# Shaping a minibinder against 2-aminomuconate deaminase

The target is 2-aminomuconate deaminase.

Target sequence: MSKNGEAFILDDRARALANYPHMRKAGDFLFVSGISSRRPDNTYEGVHVDENGKVTLNIEQQTRAVIENIRTILKSAGADLENIIDLTVFLVDMKDYNGFNLAYNDYFKIETGPTRTTVAVHQLPNPNLLIEIKATALCNK

Starting binder: MKKEKEKFIWKLRDELRAAFSKLSFKLYKKLKKAGFSEEKQREIGNKAIRKFYKFKKKLFDFLESQ

This is the structural model for those sequences.
């Protein structure tokens, strides 16, 4: 085991674009990398490209994809969404705040949900991404 | 056996999500060809997404309780 805990690298999720794992366990904590709607084949959920190359982006579908991807990563260490203690949410445009919240609220309850910060950023690594989420969770005992 | 059931449920969860994503893409194409405005395409698409995720939650809550 390395000095900074145990790395989790999943074959069924989008591979990292650089040298980082999907998640790192250190002590009682799970640190998930920033996650988008990217698929293993490098396409993006919530991104529609028609035959003329016109792109339509869907914040609710991207949000749900991000949360589902985070859940799958957490399951690799025996955890689930209820183990998340903190989220940082990066939106490209704050006009999407309400659509993001609508999808988000289907996954988390106020009583047991994580702490959360939501900010706007100039851009994410791909121009078709509207959202990325960074999560920290507790391990199950 | 428990691990086999859990693996099956997670794999099924991924497969249904992927299948719906493809179906959602086809829905947008068909709405566009039928002459629906971009606003209406978005409205109908969002309703479909919400209904699918409600269905998905009910199904997997049931499967995980078995």
């Amino acid at each position: 085991m390395s000095k900074n805990g145990e790395a989790f690298i999943l074959d069924d999720r989008a591979r990292a674009l650089a040298n980082y794992p999907h998640m790192r366990k250190a002590g009682d904590f799970l640190f998930v990398s920033g996650i988008s709607s990217r698929r293993p084949d490098n396409t993006y959920e919530g991104v529609h490209v028609d035959e003329n190359g016109k792109v339509t982006l869907n914040i609710e579908q991207q949000t749900r994809a991000v949360i589902e991807n985070i859940r799958t990563i957490l399951k690799s260490a025996g955890a689930d969404l209820e183990n998340i203690i903190d989220l940082t949410v990066f939106l490209v445009d704050m006009k999407d705040y309400n659509g993001f919240n609508l999808a988000y609220n289907d996954y988390f309850k106020i009583e047991t949900g994580p702490t959360r910060t939501t900010v706007a950023v100039h851009q994410l690594p791909n121009p078709n991404l509207l959202i990325e989420i960074k999560a920290t969770a507790l391990c199950n005992k | 056996m428990k691990k086999e059931k859990e693996k099956f449920i997670w794999k099924l969860r991924d497969e249904l999500r992927a299948a719906f994503s493809k179906l959602s893409f086809k829905l947008y194409k068909k709405l566009k060809k039928a002459g629906f405005s971009e606003e209406k395409q978005r409205e109908i698409g969002n309703k479909a997404i919400r209904k699918f995720y409600k269905f998905k939650k009910k199904l997997f809550d049931f499967l995980e309780s078995q």

Every structure and binding outcome here is a computed prediction, not a measurement.

## The target's strands around D50 and K54

Q: Binder E38, on helix 2, forms a salt bridge with target K54. Is the E38->I variant predicted to bind less well than the starting design?

A: Yes, less well, so the start remains the working design. The model is too uncertain to show what I38 touches, but isoleucine cannot pair with a positive charge, which may explain the loss.

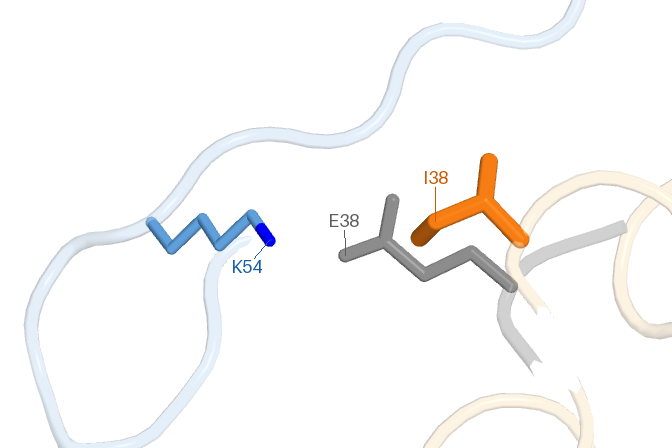
E38->I beside target K54, with the old side chain gray, the new one orange and target residues blue. Dashes in these pictures mark polar contacts in a single prediction; some don't hold up in repeat predictions, and the text doesn't count them.

Q: Binder K32, on helix 1, forms a salt bridge with target D50. Does predicted binding rise after K32->S?

A: Yes, it rises sharply, and this becomes the working design. S32 sits against D50 and hydrogen-bonds to it. Binder K29 now touches D50 too, and binder R17 reaches target A65. Serine's very small size may let the helix settle closer.

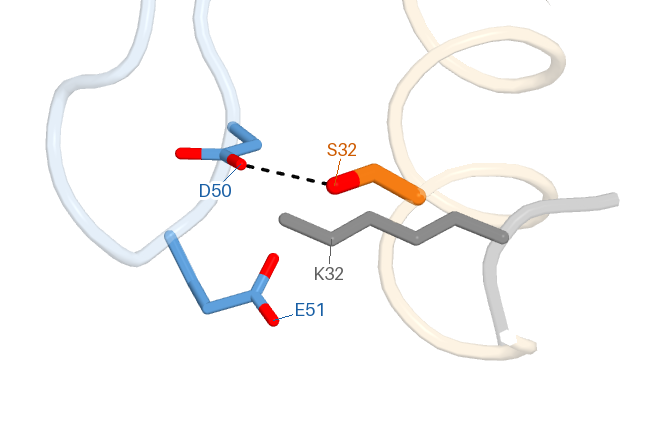
K32->S with target D50 and E51.

Q: Binder F25, on helix 1, rests on target H48. If F25->I were made, would predicted binding suffer?

A: No, it would hold about steady, and the working design keeps F25. I25 only grazes target R39 and H48, and binder K29 leaves target D50. The contacts do not explain why this costs so little.

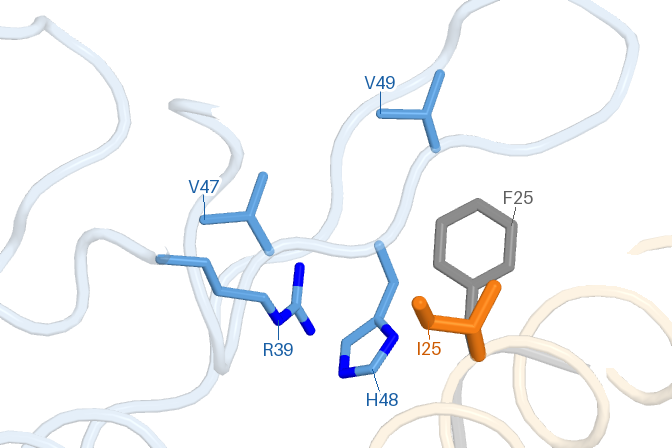
F25->I among target R39, V47, H48 and V49.

## Along the binder's first helix

Q: Binder D14 forms a salt bridge with target R13 but lies near the like-charged target D12. Is the D14->Q variant expected to bind less well than the working design?

A: Yes, far less well. Q14 cannot be placed reliably. The attraction to target R13 probably outweighs any repulsion from D12, making a neutral amide a poor trade.

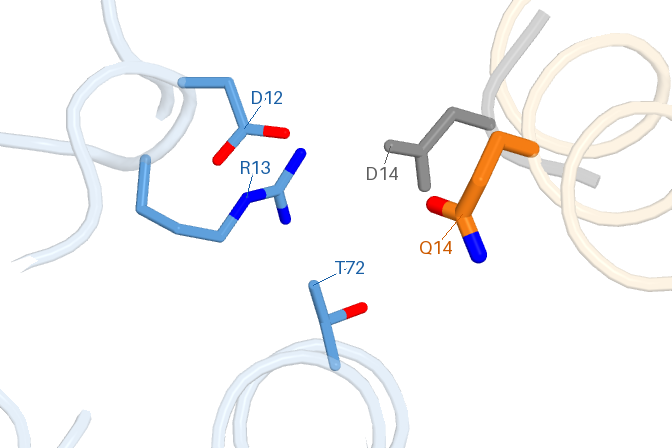
D14->Q near target D12, R13 and T72.

Q: Binder F25 leans on target H48, while binder Q41, on helix 2, just brushes target T56. Does computed binding rise after F25->Y and Q41->L?

A: No, it falls. Y25 still meets H48, but L41 finds no lasting partner. Binder W10 gains target T72, while binder Y28 loses target T56 and N58, and binder K29 loses target D50. Either replacement could be responsible.

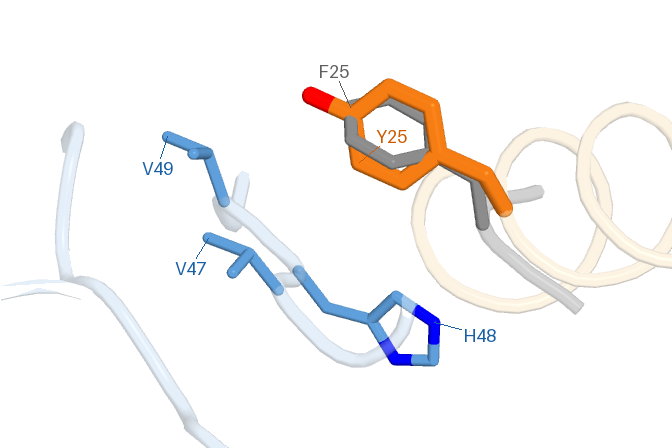
F25->Y with target V47, H48 and V49.

Q: Binder R17, though near the positive target R13, forms a salt bridge with target E45, lies against E68, and hydrogen-bonds to N69 and the A65 backbone. Binder S24 skims target H48 and Q61. Would predicted binding suffer with R17->K and S24->V?

A: Yes, severely. The modelled arrangement is too doubtful to read. Lysine keeps the charge but lacks arginine's fan of hydrogen-bond donors, a plausible cause, although the valine may contribute.

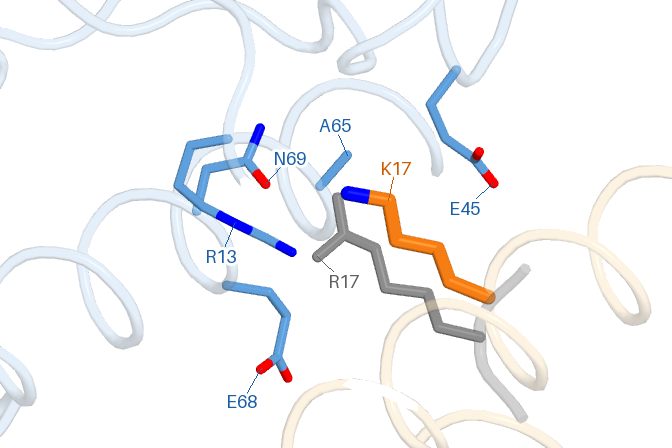
R17->K among target R13, E45, A65, E68 and N69.

Q: Binder W10 lies against target R71 and K75. Binder Y28 touches target H48 and T56 and hydrogen-bonds to N58. Is the variant with W10->E and Y28->T predicted to bind less well?

A: Yes, less well. E10 keeps K75, and binder E64 gains a salt bridge with target R71, but T28 makes no stable contact. Target D50 also loses binder K29 and its hydrogen bond from binder S32. Threonine may be too short to stand in for tyrosine, though its effect is not isolated.

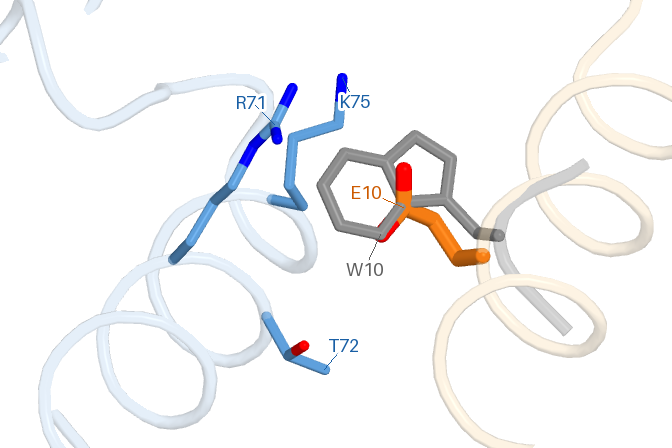
W10->E with target R71, T72 and K75.

## Along the binder's second helix

Q: Binder I49 touches Q61 on a target helix. Does modelled binding rise after I49->L?

A: Yes, it rises, and L49 joins S32 in the working design. Leucine reaches target E60 and R64 as well as Q61. It branches farther from the backbone than isoleucine, which probably fits it better against the carbon stems of these polar side chains.

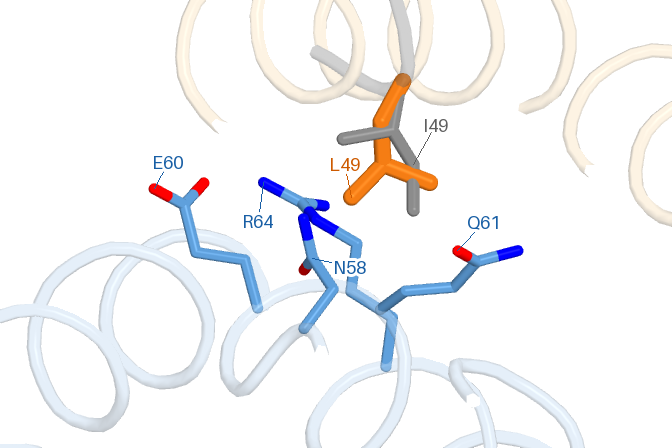
I49->L among target N58, E60, Q61 and R64.

Q: Binder F62 has no regular contact with the target. If F62->K were made, would predicted binding suffer?

A: No, it would stay about level, and the replacement is not kept. K62 finds no partner either, which likely explains why such a large chemical change matters so little.

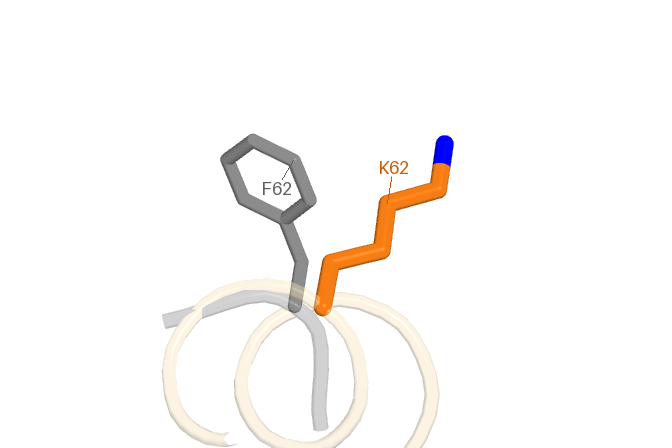
F62->K, with no target residue near enough to draw.

Q: Binder K47 also lacks a consistent target partner. Is the K47->V variant expected to bind less well?

A: No, about as well, and K47 stays. V47 remains out of contact. Binder S21 stops resting on target E45 and binder K33 loses a salt bridge with target E51, suggesting that both contacts are dispensable.

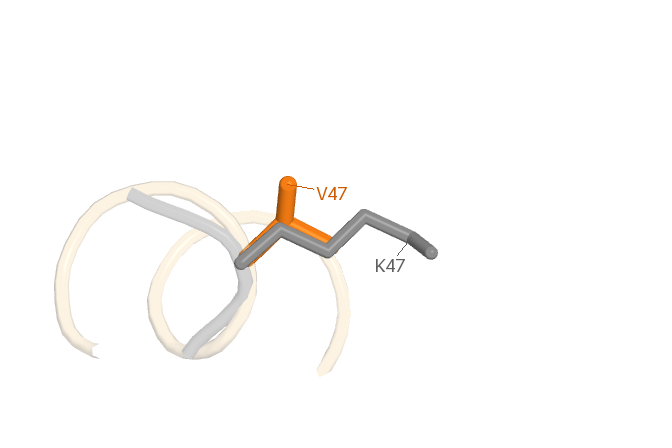
K47->V, with no target residue within drawing range.

## Where both helices meet the strands

Q: Binder E38 now lies against target K54 and T56, still forming its salt bridge with K54. Does predicted binding rise after E38->M?

A: No, it falls steeply. M38 touches both residues, but the salt bridge is gone, and binder K33 and R50 lose target E51 and L102, respectively. With isoleucine also unfavorable, the negative charge appears to be what this position needs.

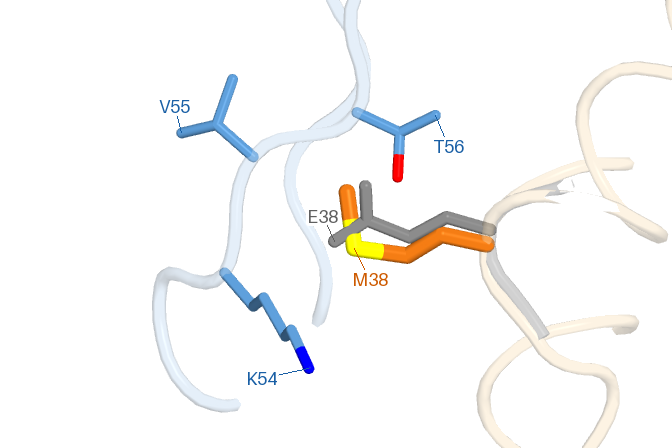
E38->M beside target K54, V55 and T56.

Q: Binder S32 nestles against target D50 and hydrogen-bonds to it. Would computed binding suffer with S32->L?

A: Yes, greatly. L32 touches D50 without the hydrogen bond, and binder K29, E38 and R42 no longer lie snugly against target D50, K54 and T56, respectively. The bulkier side chain may prop both helices away from the strands.

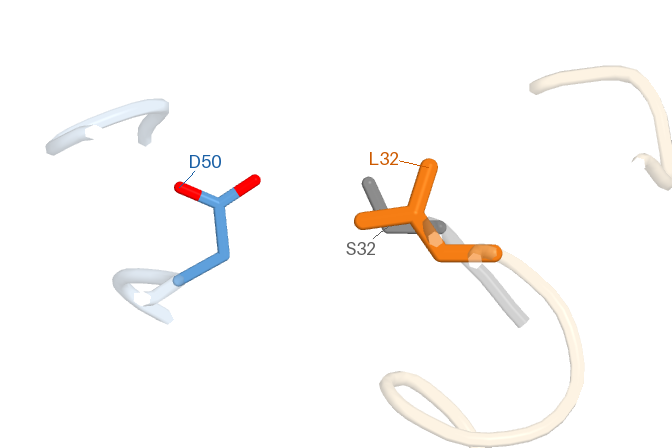
S32->L beside target D50.

Q: Binder F25 contacts target H48, and binder K29 contacts target D50. Is the variant with F25->L and K29->N predicted to bind less well?

A: Yes, less well. L25 keeps H48 and binder W10 gains target T72, but N29 only brushes target V49 and D50. The contacts offer no clear cause, and neither replacement can be blamed alone.

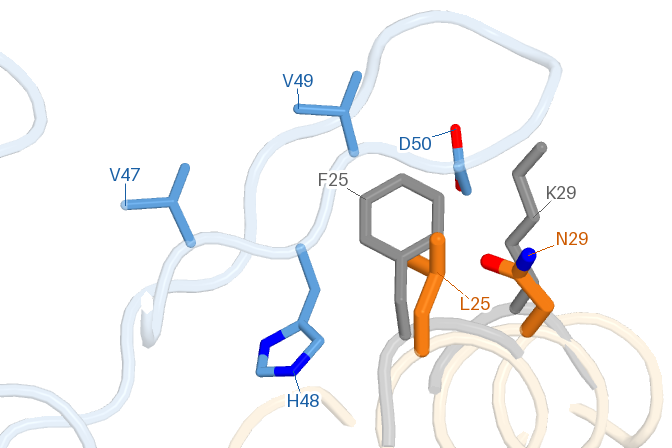
F25->L and K29->N along target V47, H48, V49 and D50.

Q: Binder S32 offers its hydroxyl to target D50. Does modelled binding rise after S32->T?

A: No, it drops sharply. T32 hardly reaches D50, and binder K29, K33 and R42 lose target D50, E51 and T56, respectively. Threonine also has a hydroxyl, so its extra methyl group probably spoils a close fit. That agrees with serine outperforming the larger lysine and leucine.

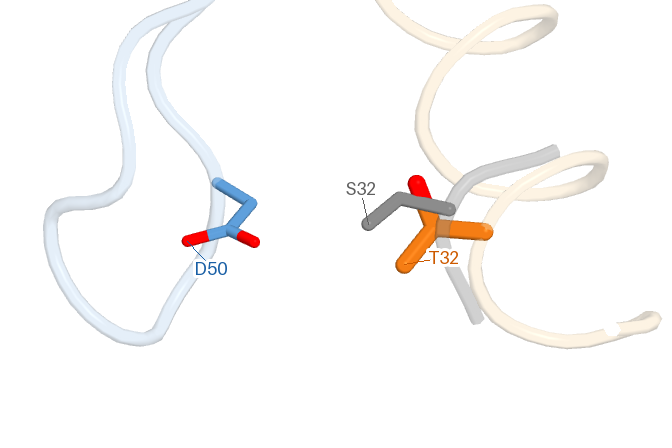
S32->T beside target D50.

## The target's helix and its neighboring strands and loops

Q: Binder W10 rests on target R71 and K75, and binder L49 on target E60, Q61 and R64. If W10->F and L49->D were made, would predicted binding suffer?

A: Yes, badly. F10 touches target T72 and K75, while D49 keeps only Q61, now with a hydrogen bond. Some contacts form elsewhere, but binder R17 fits less closely against target E45 and A65. A short acid near target E60 is a plausible culprit, though the variant does not separate the replacements.

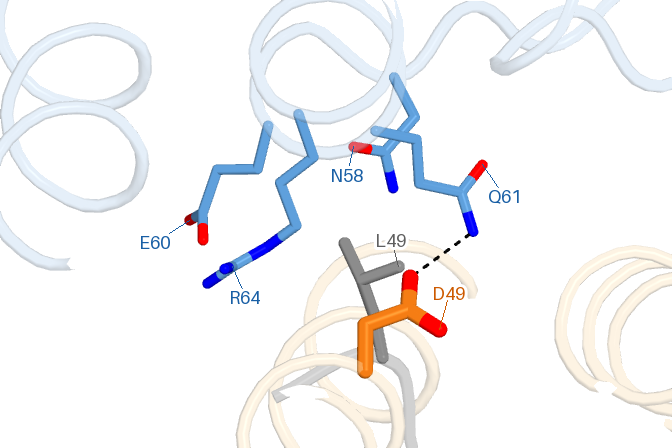
L49->D among target N58, E60, Q61 and R64.

Q: Binder W10 again starts against target R71 and K75. Binder R42, on helix 2, touches target T56 and hydrogen-bonds to the L57 backbone. Is the variant with W10->T and R42->N expected to bind less well?

A: No, it is predicted to bind better, and both replacements enter the working design. T10 only grazes target T72. N42 keeps the backbone bond and also lies against target N58, hydrogen-bonding to it. Binder Q41 gains a hydrogen bond to target T56, and binder R13 leans on target R71 and forms a salt bridge with E68. Smaller side chains may make room for their neighbors, but the credit belongs to the pair.

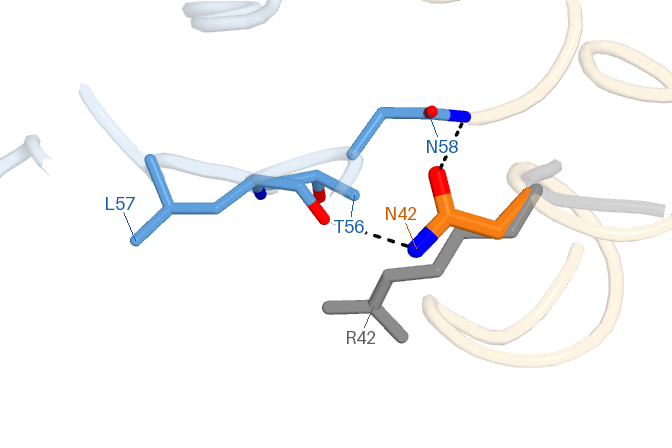
R42->N with target T56, L57 and N58.

Q: Binder K29 lies against target D50. Does computed binding rise after K29->V?

A: No, it stays about flat, and K29 remains. V29 merely skims target V49 and D50, so the lysine's contact seems to contribute little.

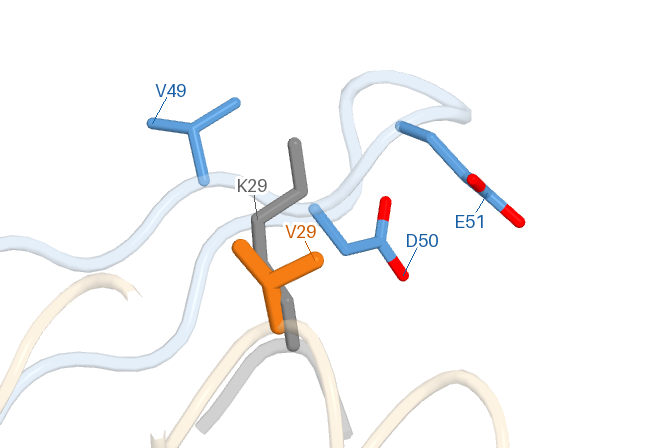
K29->V near target V49, D50 and E51.

Q: Binder R17 stretches across target E45, A65 and E68, with a salt bridge to E45 and a hydrogen bond to N69. Would predicted binding suffer with R17->G?

A: Yes, heavily. G17 keeps none of these contacts, and binder R13 loses its salt bridge with target E68. New hydrogen bonds from binder S21, S24 and Y53 do not compensate. Arginine probably anchors this region, and glycine may also loosen the helix.

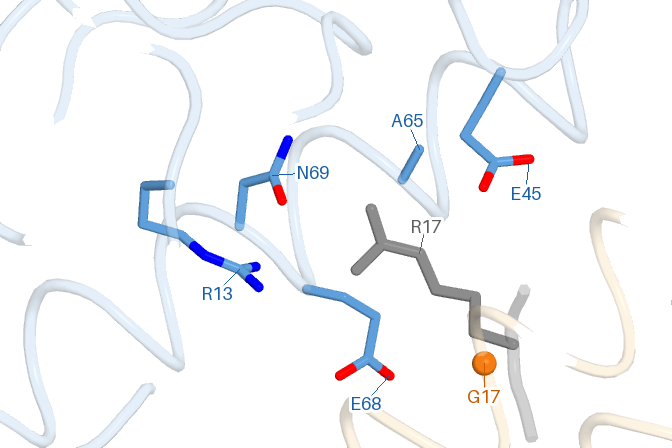
R17->G among target R13, E45, A65, E68 and N69.

Q: Binder S21, on helix 1, hydrogen-bonds to target R39 and touches target E45, both loop residues. Is the S21->R variant predicted to bind less well?

A: Yes, less well, so S21 stays. R21 touches both and hydrogen-bonds to target T43, but it and binder R17 now put positive charge close to target R39. Repulsion likely outweighs the added contact.

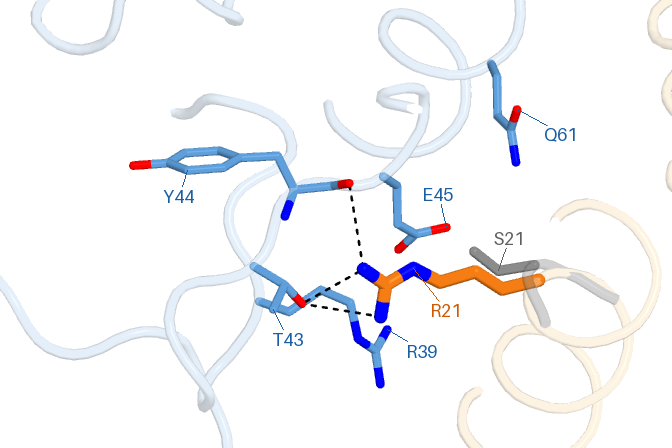
S21->R among target R39, T43, Y44, E45 and Q61.

## The interface as a whole

The best design carries W10->T, K32->S, R42->N and I49->L. Its interface is modelled with confidence, and it is predicted to bind far better than the start.

Final binder: MKKEKEKFITKLRDELRAAFSKLSFKLYKKLSKAGFSEEKQNEIGNKALRKFYKFKKKLFDFLESQ

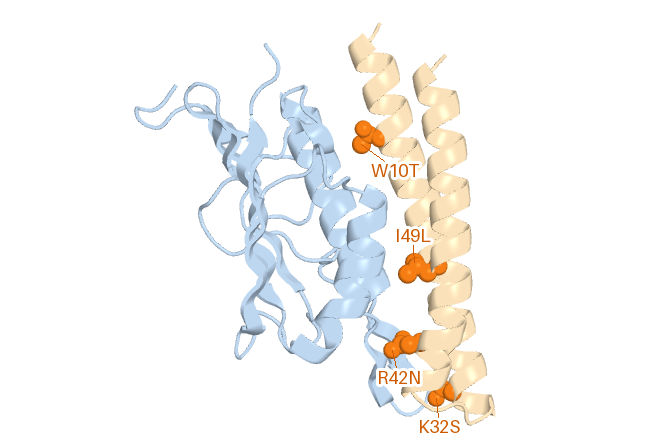
The final complex, with the target pale blue, the binder pale orange and side chains that differ from the start as orange spheres.

On the binder's first helix, the predictions favor an acid at 14 for target R13, arginine at 17 to span target E45 and N69, and serine at 32 to fit against target D50. On the second, they favor glutamate at 38 for target K54 and leucine at 49 against target E60, Q61 and R64. Threonine at 10 and asparagine at 42 are favored together, and support for tyrosine at 28 also comes from paired replacements. Binder positions 25, 29, 47 and 62 each tolerate the single replacement tried.

The predictions argue against neutralizing the binder's acids at 14 and 38, removing its arginine at 17, bringing positive charge to 21, or giving 32 anything larger than serine.